# An antibody Fv against a BFN domain-containing protein

The target was a BFN domain-containing protein from an Omnitrophica bacterium.

Target sequence: MIELTLSKILIDENRADQVLVFREKKGTRLLPLVIGLPEAQSIQLRVREVDLPRPMTHDLMTNVIRDLDATIRNVVIDRMDHQTFYAKMNLKKSSGESVSVDARPSDCIAVALRAGVPIFAESKVMKMASVSSEGKGKND

Starting Fv, numbered sequentially along each chain: VH: QVQLQESGPELVKPGASVKISCKASGYTYTDYDMSWVKQSNGKSLEWIGIIDMDDGDTNYNQKFKGKATLTVDQASSTAYMQLNSLTSEDSAVYYCVRLIYYIFGDSYWGQGTTLTVSS VL: DIVLTQSPSSIYASLGERVTLTCKASQDIYYWLNWFQQKPGKSPKTLIYRTNNLGDGVPSRFSGGGSGQDYSLTISSLEFEDIGIYYCLQNKEFPLTFGGGTRLEIK

Predicted starting complex, target first:
């Protein structure tokens, strides 16, 4: 598994599709993901540390997990099939039991940023879907 | 309306240098990278390099290292490409191309700058 | 460097015909293949990005496909305005590389 950091959020409200750009934490590859506007806006609110008076969907989701005595451990973008990305949200119950929840990458990311947990991609996903940024931003 | 306006045609002698400009308008230029492309003989396309319009970071095709230097003037939203030690092999049309992180679906091409290197 | 080989080098086709262009990469490029159209006297224009996504304002008669090393561009019903040169480009890794082009003409 390869740890990612969110590099940029590109939002254009006049388009249906928005772009997240992840970077390898220890490497040079970039992973661009196309997501919907509502999910991009949810992620942007968290990145800008905007506190709303009422919980939105992803806040509610983290509250439910906590109130059921579980913790979020990490999220993983674990496969790509016909250019559709799949993800897992990995939880641990107070019993010590591990639970893996199938979810869209956009929802996993929105929740992971709120919980302050790592975001990973499987090596096969990075091989298929990343672009190299080696040498980008360097004038050798 | 997105526009990339390149500088006009250049006629130069071998051994000289030239600086081609690409002025961006109609969009937030820091959200996009700028690539440069050489077209030889009206057909052959070669990628020269790319520059991040926000921080000026670059990546060059190894073939063009030492030949081309890419820069940006953020105050004027203008990208520049300098070509050095010109030879007749550098005679071509040069394009600037706007990109988002190598996603070409939102790309725009300049009108092209014709460079003629003649003794 | 990744080499892209386009075939055929030229196509002569009639109005309304289905036309298919191919682009073969020297290694797997995992769908990072784009198609550009250059009409006579104009700059190139994006037709297809990342294998099968239409560029802005591109007519639906254009479609893309393929995987691995083998990619294609299809024009379902050829129109007079489609005359020009078609290029593929890989952006999986640096340096970005173009195919040699396919010239499309109406007979």
């Amino acid at each position: 598994m390869i740890e990612l950091t969110l590099s940029k959020i590109l939002i254009d409200e006049n388009r249906a599709d928005q772009v997240l750009v992840f970077r390898e934490k220890k490497g040079t590859r970039l992973l661009p993901l196309v997501i919907g506007l509502p999910e991009a806006q949810s992620i942007q609110l968290r990145v800008r540390e905007v506190d709303l008076p009422r919980p939105m969907t992803h806040d509610l989701m983290t509250n439910v997990i906590r109130d059921l005595d579980a913790t979020i451990r990490n999220v993983v973008i674990d496969r790509m099939d016909h250019q559709t990305f799949y993800a897992k949200m990995n939880l641990k119950k107070s019993s010590g039991e591990s639970v893996s929840v199938d979810a869209r990458p956009s929802d996993c990311i929105a929740v992971a940023l709120r919980a302050g947990v790592p975001i990973f991609a499987e090596s096969k996903v990075m091989k298929m879907a990343s672009v190299s940024s080696e040498g980008k931003g360097k004038n050798d | 309306q997105v526009q990339l306006q390149e500088s006009g045609p250049e006629l130069v002698k071998p051994g000289a240098s030239v600086k081609i400009s690409c002025k961006a308008s109609g969009y937030t230029y820091t959200d996009y990278d700028m690539s440069w492309v050489k077209q030889s003989n009206g057909k052959s396309l070669e990628w020269i390099g790319i520059i991040d319009m926000d921080d000026g970071d670059t990546n060059y095709n190894q073939k063009f290292k030492g030949k081309a230097t890419l820069t940006v003037d953020q105050a004027s939203s203008t990208a520049y490409m300098q070509l050095n030690s010109l030879t007749s092999e550098d005679s071509a049309v040069y394009y600037c191309v706007r990109l988002i992180y190598y996603i070409f679906g939102d790309s725009y091409w300049g009108q092209g700058t014709t460079l003629t290197v003649s003794s | 460097d990744i080499v892209l080989t386009q075939s055929p080098s030229s196509i002569y086709a009639s109005l309304g015909e289905r036309v298919t262009l191919t682009c073969k990469a020297s290694q797997d490029i995992y769908y990072w293949l784009n198609w550009f159209q250059q009409k006579p006297g104009k700059s190139p224009k994006t037709l297809i990005y990342r294998t099968n996504n239409l560029g802005d304002g591109v007519p639906s008669r254009f479609s893309g496909g393929g995987s691995g090393q083998d990619y294609s561009l299809t024009i379902s019903s050829l129109e007079f305005e489609d005359i020009g040169i078609y290029y593929c480009l890989q952006n999986k890794e640096f340096p970005l590389t173009f195919g040699g082009g396919t010239r499309l003409e109406i007979k």

All structures and changes in binding described here were computed, not measured.

## The CDR3 loops of VH and VL

The first trial changed VH Y to W at position 101 and G to R at position 105. Y101 had grazed target L30 and K136, while G105 had no lasting contact. With these mutations, the binder ranked above the starting design in predicted binding, and it became the running best. The binder shifted, laying W101 along target V131, S132 and S133, while R105 hydrogen-bonded to the target's D17 backbone and lay against R15 despite their like charges. Both larger side chains plausibly added useful contact, but their contributions could not be separated.

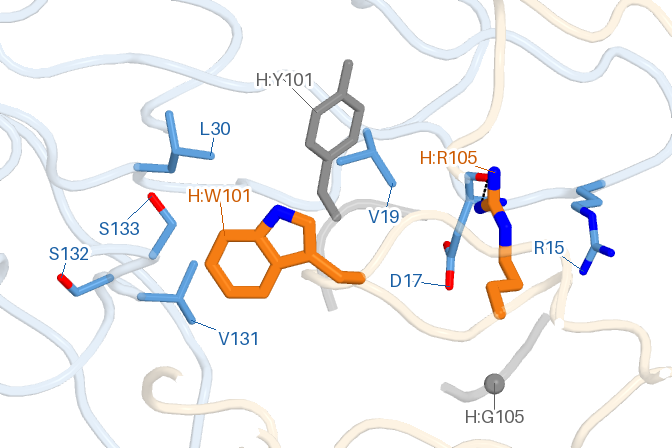
VH Y101W and G105R near target R15, D17 and V131 to S133, with old side chains gray, new ones orange and target residues blue. In every panel, a dashed line is a polar contact in that particular model; only those that persist from model to model count as bonds in the text.

The second trial changed VH Y to W at position 102 and VL F to L at position 94. Y102 had rested against target V21, L30 and P32; F94 had touched target S133 and shared a backbone hydrogen bond with S132. In this variant, the predicted hold on the target was weaker. W102 kept the tyrosine's partners and added V131, but L94 only skimmed the serine loop. Perhaps the bulkier ring disturbed the fit nearby.

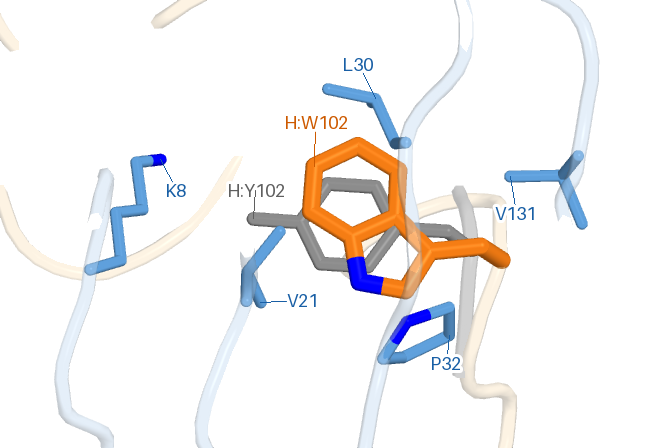
VH Y102W with target V21, L30, P32 and V131.

## VL beside the target's helix and Q83

The third trial changed VL Y to F at position 30 and T to L at position 51. Y30 had touched M128 in the target's helix, and T51 had brushed target Q83. The variant's predicted affinity rose far above the running best, and both mutations were carried forward. F30 reached K127 as well as M128, while L51 remained marginal. VL Y31 gained target A129, VL W32 moved its hydrogen bond from the A129 backbone to that of M128, and the VL R50 backbone bonded to Q83. These neighbouring changes suggested better seating of both VL loops.

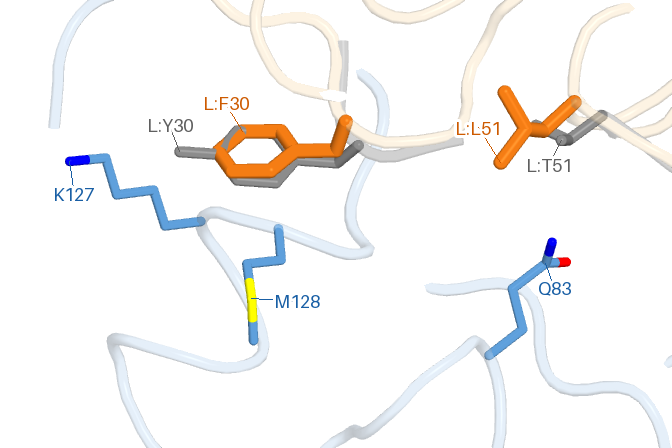
VL Y30F and T51L with target Q83, K127 and M128.

The fourth trial changed VL Y to Q at position 31 and E to N at position 93. Y31 had covered target M80, Q83 and A129, whereas E93 had only grazed target S132. For predicted binding, the pair was strongly detrimental. N93 stayed peripheral, Q31 merely brushed Q83, and VL R50 lost its hydrogen bonds there. A flexible amide was probably a poor substitute for a ring over this partly nonpolar patch.

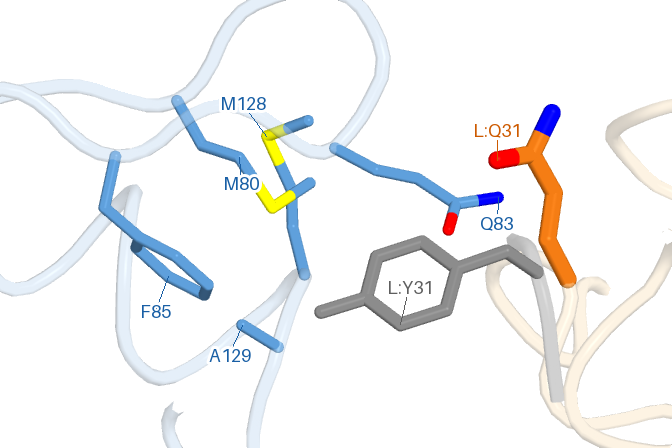
VL Y31Q with target M80, Q83 and A129.

## Aromatic and charged contacts across both chains

The fifth trial changed VH Y to I at position 102 and, in VL, W to M at 32, N to W at 52 and F to L at 94. On the target, Y102 had touched V21, L30 and P32; W32 had contacted P32, A129, V131 and the M128 backbone; N52 had bonded to Q83; and F94 had met S132 and S133. Upon these mutations, the complex was predicted to form less readily. I102 exchanged V21 for V131, M32 lost P32 and the M128 hydrogen bond, W52 leaned on Q83 without bonding, and L94 preserved its contacts. Nonpolar character alone apparently could not replace the shape and hydrogen bonding of the original residues.

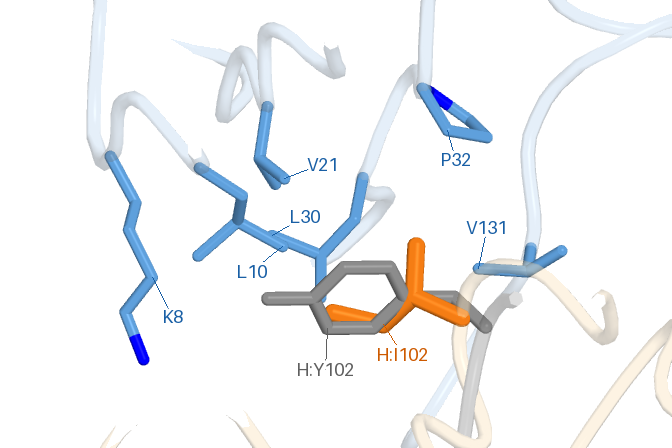
VH Y102I with target V21, L30, P32 and V131.

The sixth trial changed VH D to N at position 106 and, in VL, F to I at 30, L to I at 51 and D to T at 56. Both aspartates had formed salt bridges with target R15, F30 had spanned target K127 and M128, and L51 had skimmed Q83. After these mutations, the binder was expected to bind much more loosely. N106 left R15, T56 offered it only a hydrogen bond, and I30 lost K127. I51 moved against Q83, and VH D52 gained a salt bridge with target K136. Removing the negative charges around R15 was a plausible cost, though the VL seating also changed.

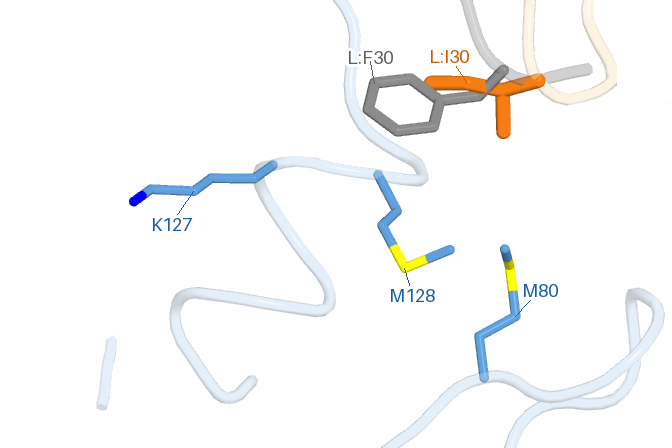
VL F30I with target M80, K127 and M128.

The seventh trial changed VL F to Y at position 30 and F to L at position 94. F30 had lain against target K127 and M128, and F94 against S132 and S133. With this pair, the binder ranked in computed binding alongside the running best, which was retained. Both replacements preserved those contacts. Unless the effects cancelled, either ring suited position 30, hinting that L51 had mattered in the third trial despite its scant contact.

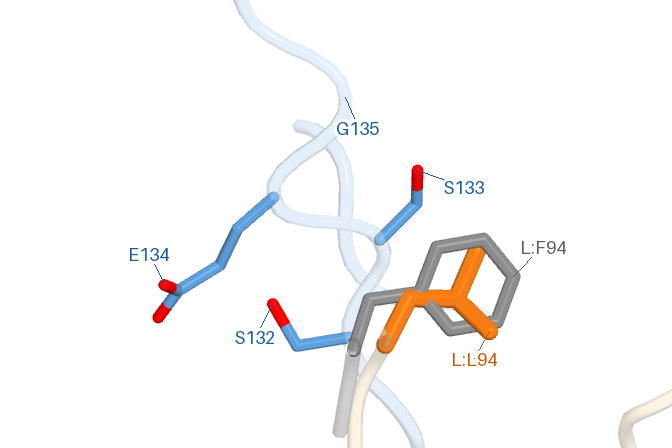
VL F94L with target S132 to G135.

## VL CDR2 and the neighbouring loops

The eighth trial changed VH Y to R at position 102 and, in VL, L to F at 51, N to P at 53 and E to L at 93. Y102 had occupied the target's V21, L30 and P32 patch; L51 and N53 had grazed target Q83, and E93 had grazed S132. In this variant, the modelled hold was far weaker. The binder shifted, and R102 abandoned the patch for V131 and the S132 backbone, while VH W101 lost both serines. F51 pressed against Q83, P53 made no stable contact, and L93 stayed marginal. A charged side chain probably suited the nonpolar patch poorly, although the VL mutations may have contributed.

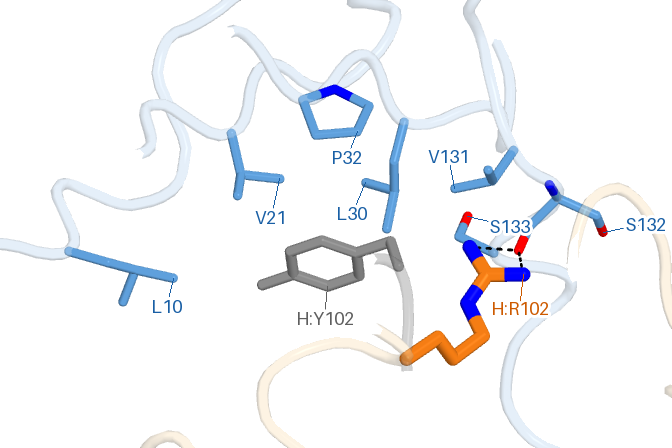
VH Y102R with target V21, L30, P32 and V131 to S133.

The ninth trial changed VL R to D at position 50 and L to P at position 51. R50 had hydrogen-bonded to target Q83 through side chain and backbone, with L51 just within reach. The variant's predicted affinity sank below the running best. Both new residues only brushed Q83, and VL K92 lost its backbone bond with target S132. Aspartate may have been too short, and proline may have distorted the loop.

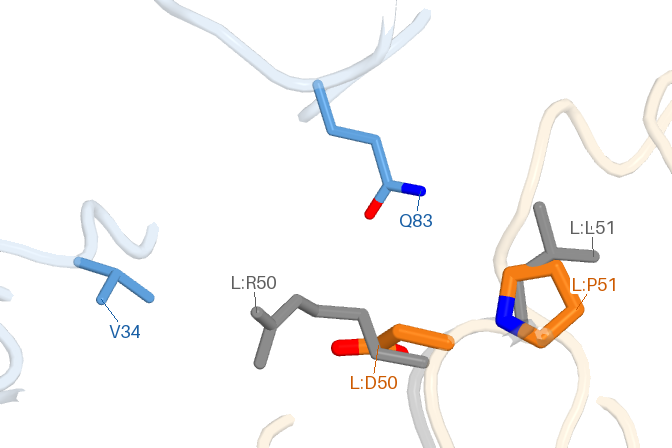
VL R50D and L51P with target V34 and Q83.

## VL CDR1 and CDR3

The tenth trial changed VL Y to H at position 31, K to L at 92, E to S at 93 and F to L at 94. On the target, Y31 had covered M80, Q83 and A129; K92 had bonded to the backbones of K127, S130 and S132; E93 had skimmed S132; and F94 had met S132 and S133. For predicted binding, the combination was strongly detrimental. H31 only grazed Q83, L92 and L94 kept just their backbone bonds with S132, and S93 settled against that serine. Likely costs were the smaller ring at 31 and the loss of lysine's amino group, a good donor to backbone carbonyls.

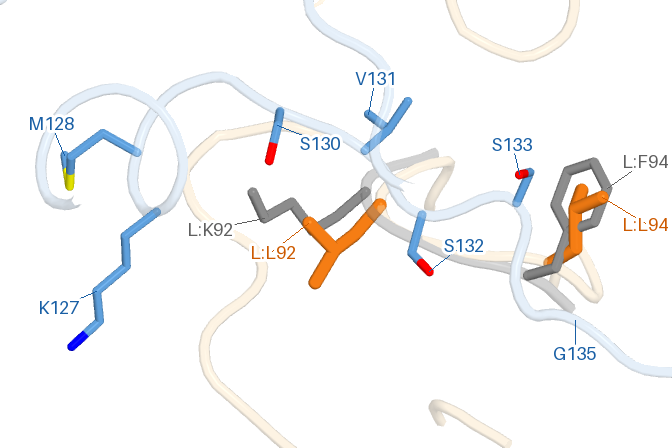
VL K92L and F94L with target K127, M128 and S130 to S133.

The eleventh trial changed VL Y to F at position 31, which had touched target M80, Q83 and A129, and F to I at position 94, which had met S132 and S133. Upon these mutations, the modelled complex formed less readily. F31 kept the tyrosine's contacts, while I94 retained the S132 bond but lost S133. Isoleucine's branching near the backbone may have fitted poorly, though a role for the missing hydroxyl could not be excluded.

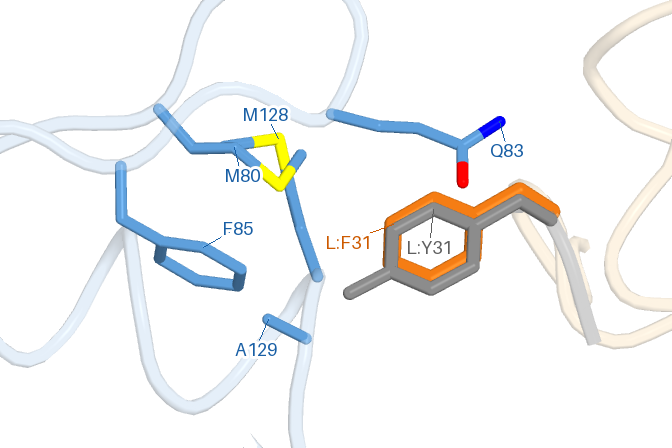
VL Y31F with target M80, Q83 and A129.

## Around target V19, S133 and Q83

The twelfth trial changed VH I to Y at position 103 and F to P at 104, with VL N to K at 53 and F to L at 94. I103 had touched target V19, F104 had no persistent partner, N53 had brushed target Q83, and F94 had met S132 and S133. After these mutations, the binder was predicted to bind tighter, and all four were carried forward. Each position kept its contact pattern, and VL N52 lost its bond to Q83, so contacts did not explain the gain. Proline may have stiffened VH CDR3 favorably.

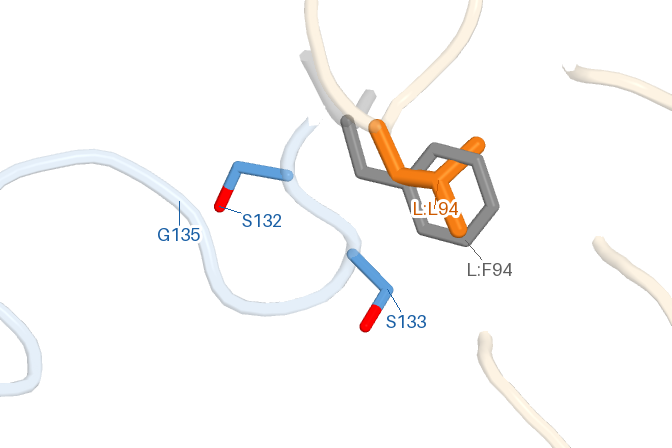
VL F94L with target S132, S133 and G135.

The thirteenth trial changed VH R to Q at position 105, which had lain against target R15, and VL L to T at position 94, which had met target S132 and S133. With this pair, the binder ranked below the running best in predicted binding. T94 kept its contacts and added a hydrogen bond to the target's E134 backbone, while Q105 largely withdrew from R15. Arginines can stack despite their charge, and losing that contact may have outweighed the new bond.

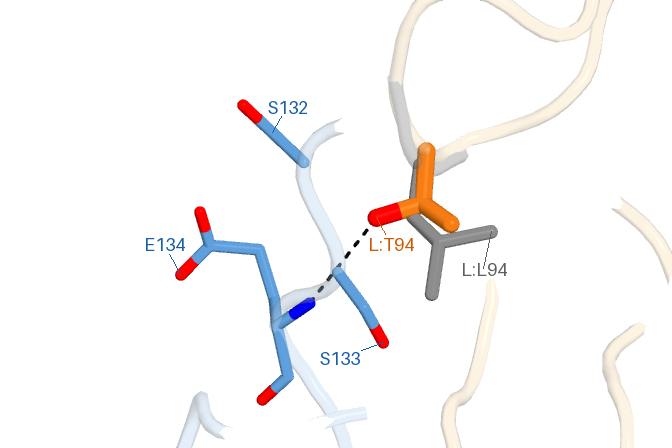
VL L94T with target S132, S133 and E134.

The fourteenth trial changed VL F to L at position 30, which had spanned target K127 and M128, and L to V at position 51, which had grazed target Q83. In this variant, the predicted hold was much weaker. L30 lost K127 and V51 had no lasting contact. Hydrogen bonds from VL W32, R50 and K92 to target M128, Q83 and K127 also disappeared, suggesting that the smaller side chains unseated this part of VL.

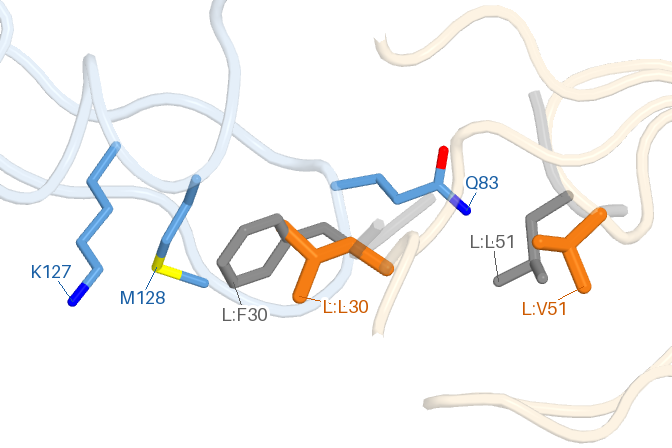
VL F30L and L51V with target Q83, K127 and M128.

## What the target wants from a binder

The best design came from the twelfth trial and was predicted to bind far better than the start. It carried VH W101, Y103, P104 and R105, with VL F30, L51, K53 and L94.

Final sequence: VH: QVQLQESGPELVKPGASVKISCKASGYTYTDYDMSWVKQSNGKSLEWIGIIDMDDGDTNYNQKFKGKATLTVDQASSTAYMQLNSLTSEDSAVYYCVRLIWYYPRDSYWGQGTTLTVSS VL: DIVLTQSPSSIYASLGERVTLTCKASQDIFYWLNWFQQKPGKSPKTLIYRLNKLGDGVPSRFSGGGSGQDYSLTISSLEFEDIGIYYCLQNKELPLTFGGGTRLEIK

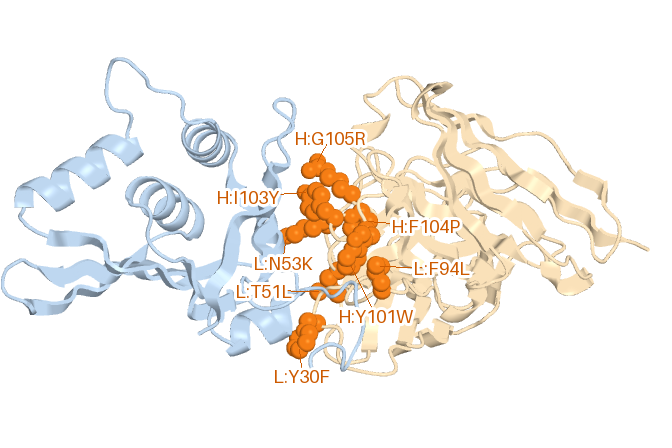
The whole final complex, with the target pale blue, the binder pale orange and side chains that differ from the start as orange spheres.

Because mutations came in groups, individual preferences remained inferences. In VH, the predictions favored W101 along target V131 to S133, Y102 on the nonpolar V21, L30 and P32 patch, and Y103 at V19 followed by P104. Around target R15, they favored VH R105 together with the acidic VH D106 and VL D56.

In VL, they favored aromatic rings at 30, 31 and 32 against the target's helix and M80, hydrogen bonding from R50 to target Q83 and from K92 to the target backbone, and F or L at 94 beside target S133. Leucine at 51 was favored despite its slight contact.

The predictions argued against aliphatic replacements for the VL CDR1 rings, smaller polar residues at VL 31, replacing VH Y102 or VL L51, and removing the acids beside target R15.